A nanobody against a GCN5 family acetyltransferase

A tryptophan on a beta strand is the landmark of this site on the target, a GCN5 family acetyltransferase from Enterobacterales. The site also includes other aromatic side chains, a lysine, a loop bearing a glutamate and a second loop bearing a proline. All structures and binding outcomes here were computed, and none was measured.

Target sequence: MQIRPGHESDRPFLRTLYLHARKASWTWVTDPDWRLEDFDAATRDETLWVAEIEGHRAGFASVWDNDNFLHNLFVDPRWQGQGVGSALLAHVQRTFTSTGSLKCLVQNTRALAFYQHHGWHTEARGFSPEGEYWLMHYRLP

Starting nanobody, 114 residues: QVQLQESGGGLVQAGGSLRLSCAASGSINSKFYMGWYRQAPGKQREFVAISGFTSTNSAGSVKGRFTISRDNAKNTVYLQMNSLEPEDTAVYYCNVKGPTKQYWGQGTQVTVSA

Here is the predicted structure of the unmutated complex.
């Protein structure tokens, strides 16, 4: 498994993954008007990391480096259970220059457990258009 | 640094309408949420509505009556409040949230008389 920087040629795949993964996982969001182009707006000026398994794209993360903010982490369902999410997260954590942050939707209990297992802690609650979230921190070792 | 200017509060009879505005100055980009919270006397501040760059959400208690909208070119969020009830009486606060920072307005009073 390889984690590499994202390229423009990845974007057609990543747009599809971003749309479909949210539809499959974020079922508490009713009647979303999500579009393929939302990926481009969501990741503007962010660093993209792409996970590959045997030449196949398996997932991505996007990071707002200015704030050490992990904005997105999504794994292709066809590659789930093979450590893709953990590899992406570990790579992103190594790029942090200070305390890392992310927002994890409260109803996404699987993701919350995943981040807590990898050393992230809940700090505060807030609201987003997609629902209530935990603000979570990762303190550098 | 972000600065917020709220307007549009006041006194209105039950069943009436008000429109709140909050203009943000400073560095705002597509990663910022803009929204409204309210605080009635003796109660904790509570969520009312929030707008991202393209999507919105609101508290269940105000759905169907309040509509949030955002003008991204003006960095301004609006709250259209219809069918107001005395229970909506509160100080309404504009809130702007970046990835790790947030900012609050000074608040505007909304009073709904029976």
């Amino acid at each position: 498994m390889q984690i590499r920087p994202g390229h423009e040629s990845d974007r057609p795949f990543l747009r599809t993954l971003y749309l479909h993964a949210r539809k499959a996982s974020w079922t508490w969001v009713t009647d979303p008007d999500w579009r393929l182009e939302d990926f481009d707006a969501a990741t503007r000026d962010e660093t993209l990391w792409v996970a590959e398994i045997e030449g196949h794209r398996a997932g991505f993360a996007s990071v707002w480096d200015n704030d050490n903010f992990l904005h997105n982490l999504f794994v292709d369902p066809r590659w789930q259970g093979q450590g893709v999410g953990s590899a992406l997260l570990a790579h992103v954590q190594r790029t942090f220059t200070s305390t890392g942050s992310l927002k994890c939707l409260v109803q996404n209990t699987r993701a919350l457990a995943f981040y807590q297992h990898h050393g992230w802690h809940t700090e505060a609650r807030g609201f987003s258009p997609e629902g209530e979230y935990w603000l979570m921190h990762y303190r550098l070792p | 640094q972000v600065q917020l200017q709220e307007s549009g509060g006041g006194l209105v009879q039950a069943g009436g309408s008000l429109r709140l505005s909050c203009a943000a100055s400073g560095s705002i980009n597509s990663k910022f949420y803009m929204g409204w919270y309210r605080q009635a006397p003796g109660k904790q501040r509570e969520f009312v509505a929030i707008s991202g760059f393209t999507s919105t959400n609101s508290a269940g208690s105000v759905k169907g009556r309040f509509t949030i909208s955002r003008d991204n070119a003006k960095n301004t969020v609006y709250l259209q409040m219809n069918s107001l009830e005395p229970e909506d009486t509160a100080v309404y606060y504009c809130n702007v949230k970046g990835p790790t920072k947030q900012y609050w307005g000074q608040g505007t009073q909304v009073t709904v008389s029976a």

Numbering runs sequentially along each chain and follows no antibody scheme. In the starting model, the binder's CDR1 and CDR3 met at the tryptophan, target W64, while CDR2 lay against target P129. Each mutant was made from and compared with the baseline, the best design up to that point.

1. Changing K to M at position 31, in CDR1, gave a mutant predicted to bind far worse. The lysine had formed a salt bridge with target E46, hydrogen-bonded to the target backbone at A42 and R44, and rested against W64. Methionine lay against target W64, F69 and H71, but this nonpolar contact apparently could not replace the lost polar network.

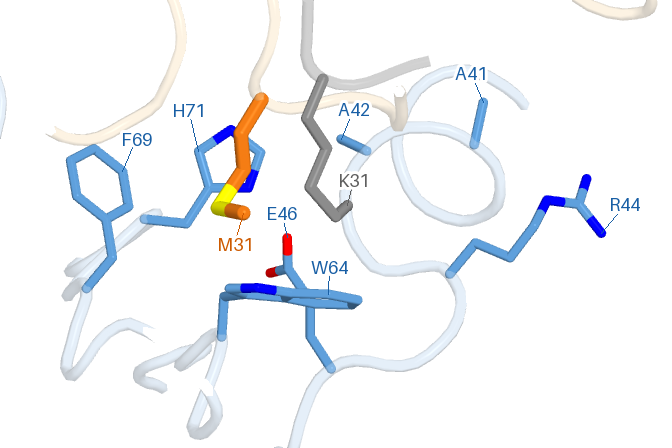
K to M at position 31 near target E46 and W64, with the old side chain gray, the new one orange and target residues blue. The close-ups each come from a single predicted structure, whose polar contacts are dashed; the text counts only contacts that most of the models share.

2. T to G at position 56, in CDR2, left predicted binding about the same and was not kept. Both residues only grazed target P129. Binder Y33 gained contact with target Y133, while binder S55 lost its hydrogen bond to target E130.

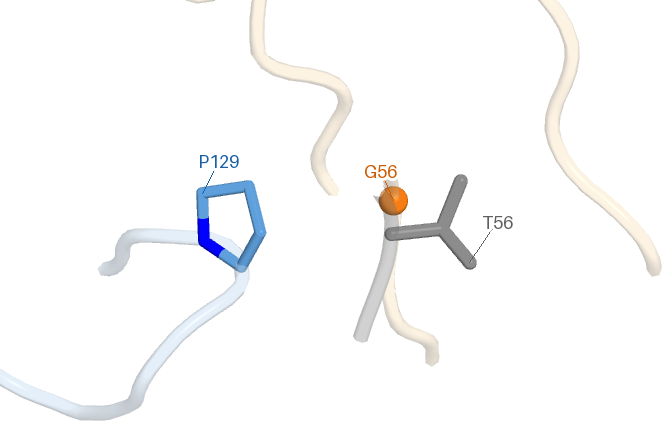
T to G at position 56, beside target P129.

3. With N to S at position 29, in CDR1, the mutant drew level in silico, and the baseline stood. Asparagine had only brushed target W64 and serine made no lasting contact, so there was probably little to lose.

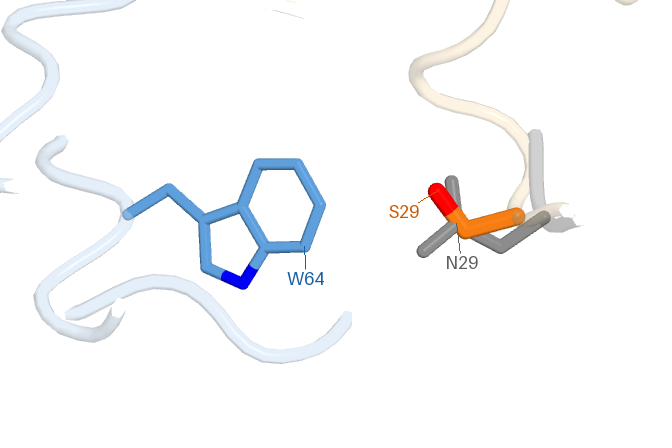
N to S at position 29, beside target W64.

4. The mutant carrying K to L at position 31 underperformed in silico. Like methionine, leucine settled against target W64, F69 and H71 and gave up the salt bridge and backbone hydrogen bonds. New bonds from binder S30 to the backbone of target A41 and A42 did not make up the difference.

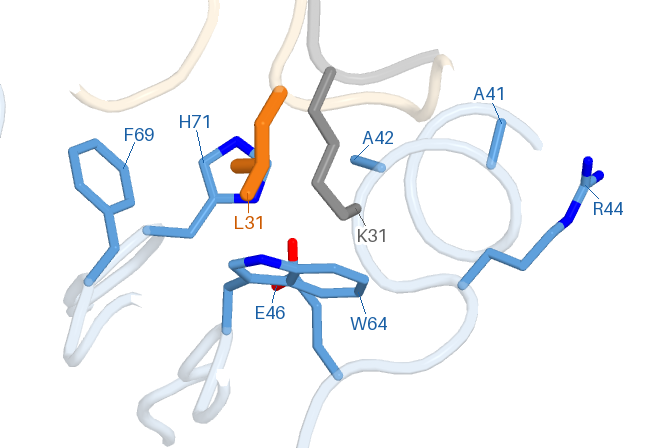
K to L at position 31, with target E46, W64, F69 and H71.

5. Y to E at position 33, in CDR1, together with S to Q at position 51, in CDR2, came out behind in the prediction. Glutamate traded the tyrosine's packing against target S128 and P129 for a salt bridge with target K103, and glutamine lost the serine's faint contact with P129. The packing may have been worth more than the charge pair, though neither substitution was tested alone.

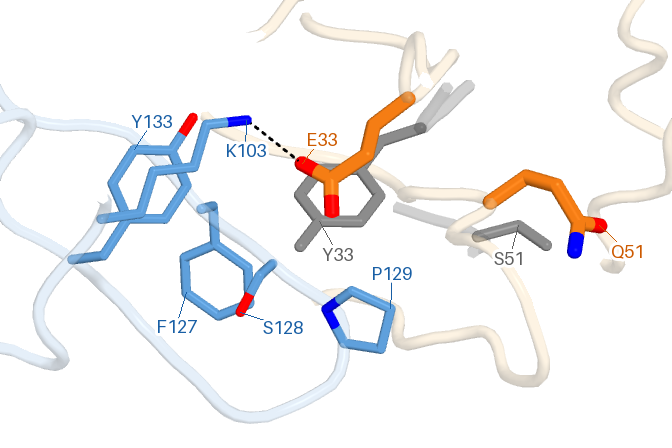
Y to E at position 33 and S to Q at position 51, with target K103, S128 and P129.

6. K to E at position 31 was expected to reduce affinity sharply. The mutant could not be placed reliably on the target, so its contacts were unknown. A carboxylate in the lysine's place would plausibly repel target E46 and could not donate hydrogen bonds to the nearby backbone.

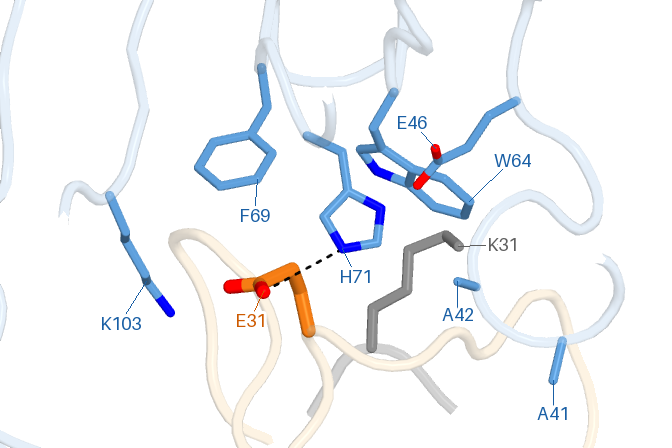
K to E at position 31, with target A42, E46 and W64.

7. Pairing Y to N at position 33 with N to I at position 57, in CDR2, put the mutant far behind in the prediction. Both new residues touched target P129, but position 33 no longer reached target S128, and binder S55 lost its bond to target E130. Removal of the aromatic ring was again a possible cause, inseparable here from the second substitution.

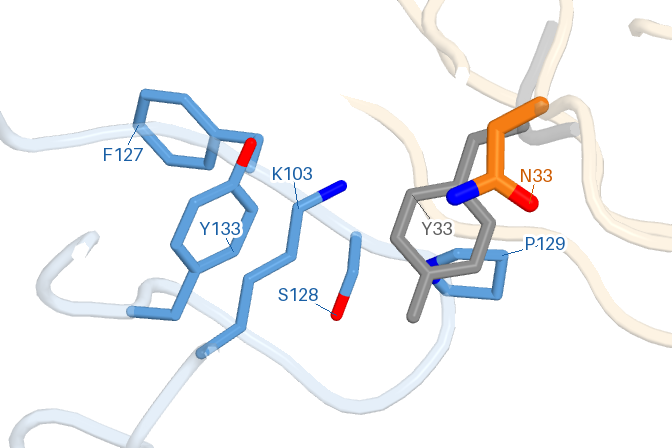
Y to N at position 33, with target S128 and P129.

8. S to W at position 55, in CDR2, underperformed badly in silico. The serine's hydrogen bond to target E130 gave way to indole contacts with target P32, D33, W34 and P129. Since mutant 2 had lost that bond without penalty, poorly accommodated bulk seemed the likelier cause.

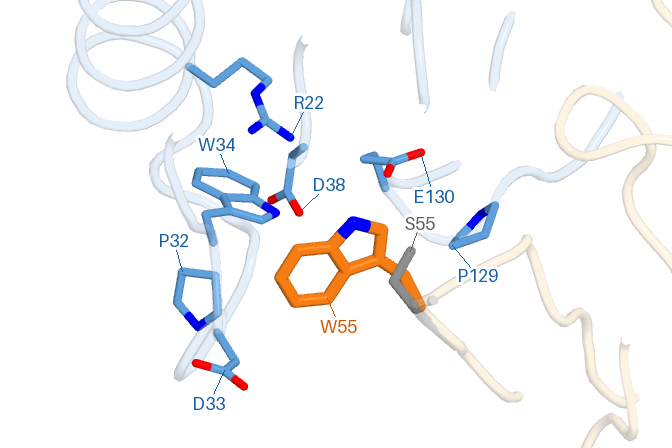
S to W at position 55, with target P32, D33, W34, P129 and E130.

9. I to V at position 50 and S to K at position 51, both in CDR2, made no clear difference to predicted binding and were not retained. Valine preserved the isoleucine's packing against target S128 and P129, as suits a similar branched hydrocarbon, and lysine, like serine, only skimmed P129. Binder N57 gained a hydrogen bond to the backbone of target S128.

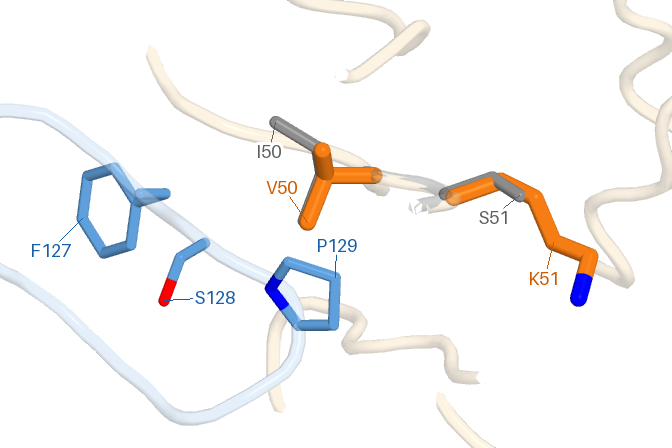
I to V at position 50 and S to K at position 51, with target F127, S128 and P129.

10. The mutant with I to K at position 50 was predicted to bind much worse. No trustworthy bound arrangement emerged. Isoleucine had sat against target S128 and P129, where a charged group would presumably have had to shed water without finding a partner.

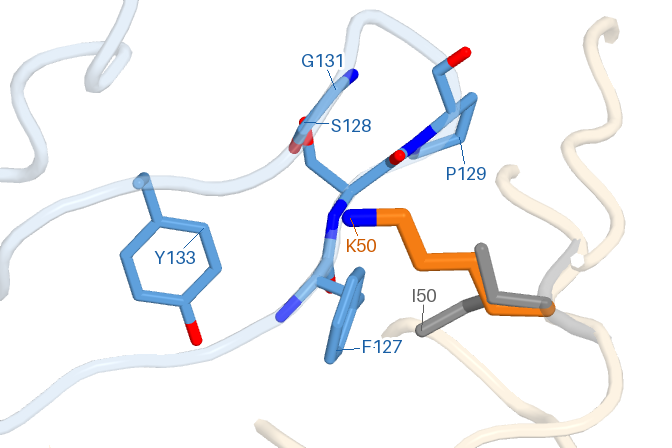
I to K at position 50, laid onto the earlier design's pose, with target F127, S128 and P129.

11. K to E at position 97, in CDR3, outperformed the baseline in silico and was carried forward. Lysine had scarcely reached target Y133, whereas glutamate packed against it, hydrogen-bonded to it and formed a salt bridge with target K103. The reversal probably relieved repulsion between two lysines as well. Binder S30 also gained a bond to the backbone of target A41.

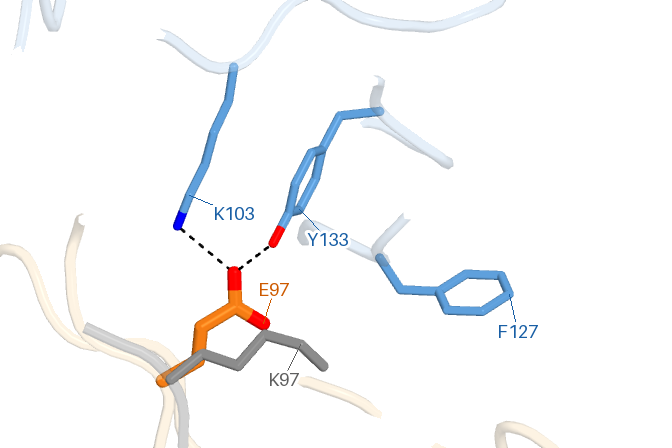
K to E at position 97, with target K103, F127 and Y133.

12. T to G at position 54 with N to R at position 57, both in CDR2, roughly matched the new baseline in the prediction and did not replace it. Glycine lost a marginal contact with target D38. Arginine kept contact with target P129, bonded to its backbone and reached target G131. These gains, with extra packing by binder Y33 and I50, may have offset the loss of the binder's E97 salt bridge and its S30 and S55 hydrogen bonds.

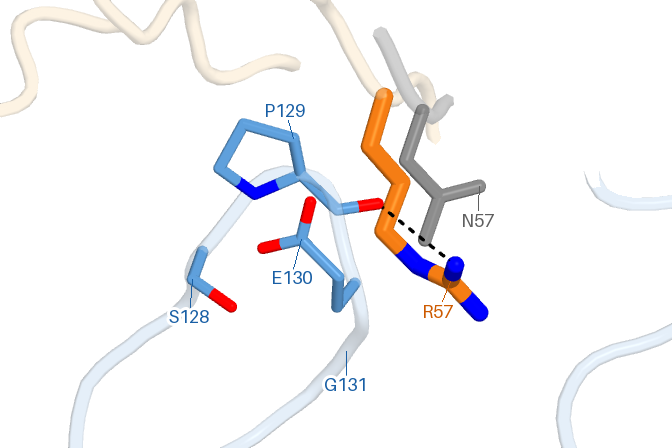
N to R at position 57, with target P129 and G131.

13. F to G at position 53 with T to G at position 54 came out ahead in the prediction and became the baseline. Phenylalanine had leaned on target A41 and threonine had grazed target D38, yet neither CDR2 glycine made a steady contact. Elsewhere, binder K31 gained packing with target A42, binder F32 met target W64, and binder N57 bonded to the backbone of target S128. The binder's S30 and S55 hydrogen bonds disappeared, as did K31's packing against target E46, though that salt bridge remained. A smaller, more flexible loop may have let its neighbors settle better.

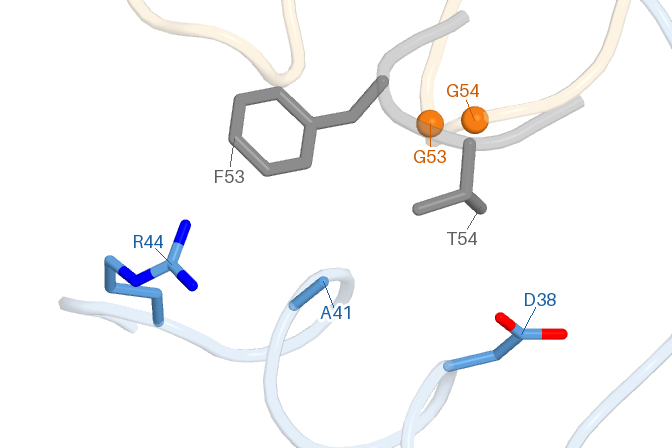
F to G at position 53 and T to G at position 54, with target D38, A41 and R44.

14. N to R at position 57 plus Q to S at position 102, in CDR3, was expected to reduce affinity. Arginine lay against target P129 and G131 but lacked the asparagine's bond to target S128, while position 102 had no regular target contact before or after. The binder also lost its E97 salt bridge and the contact of its F32 with target W64, despite some new packing elsewhere.

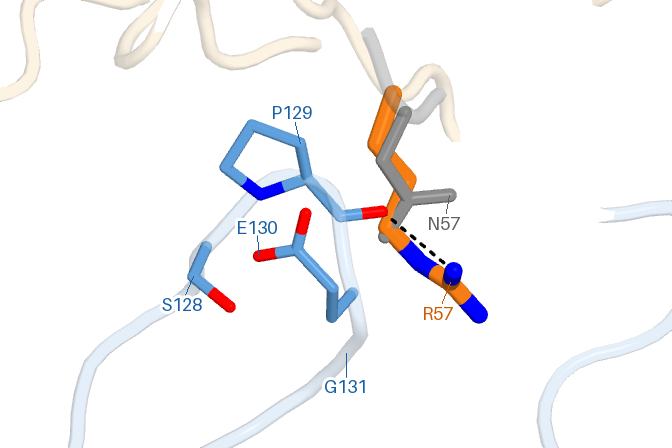
N to R at position 57, with target S128, P129 and G131.

15. On its own, N to R at position 57 underperformed in silico. The bond to target S128 was again absent, and binder K31 and F32 both lost contact with target W64. Arginine may have been tolerated in mutant 12 because that baseline had neither the S128 bond nor the F32 contact to lose.

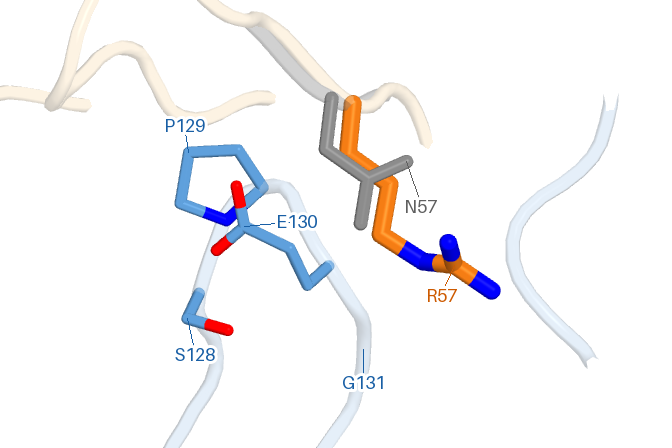
N to R at position 57, beside target S128 through G131.

16. With T to P at position 56, the mutant fell far behind in the prediction. Locally, only a slight touch on target P129 vanished. Farther away, packing shifted, binder F32 left target W64, and binder E97 lost its salt bridge. Because glycine had been tolerated here earlier, proline's rigid backbone was a likelier cause than the missing threonine.

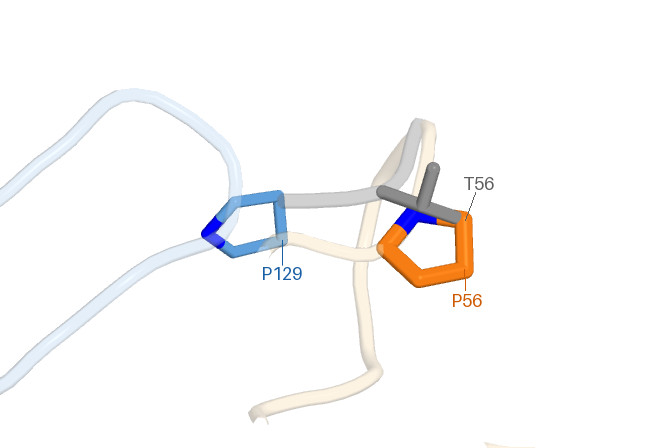
T to P at position 56, beside target P129.

The best design was mutant 13, which combined F to G at position 53, T to G at position 54 and K to E at position 97. It was predicted to bind far better than the starting nanobody, with a confidently modelled interface.

Final sequence: QVQLQESGGGLVQAGGSLRLSCAASGSINSKFYMGWYRQAPGKQREFVAISGGGSTNSAGSVKGRFTISRDNAKNTVYLQMNSLEPEDTAVYYCNVEGPTKQYWGQGTQVTVSA

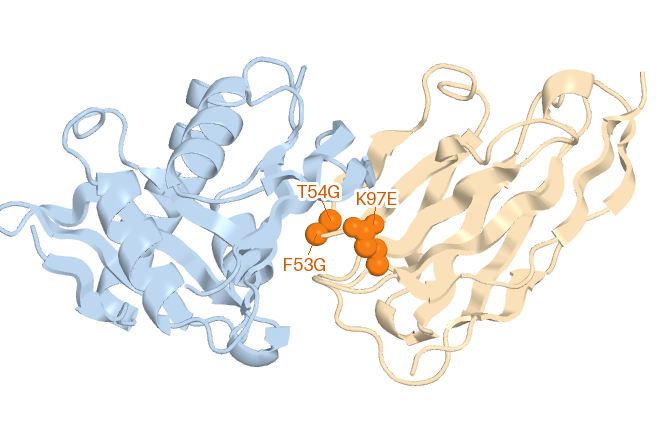
The final complex, with the target pale blue, the binder pale orange and the side chains that differ from the start as orange spheres.

For this target, the predictions favored two complementary charges: binder K31 facing target E46 and the adjacent backbone, and binder E97 facing target K103 and Y133. Along target S128 and P129, they favored a branched hydrophobic side chain at binder position 50, asparagine at 57 and, on the evidence of paired substitutions only, tyrosine at 33. Glycines at 53 and 54 were favored as a pair. Binder F32 and P99 against target W64, and framework F47 against target F127, added packing but were never varied. The predictions argued against nonpolar or acidic replacements at binder position 31, lysine at 50, tryptophan at 55, proline at 56 and, once both glycines were present, arginine at 57.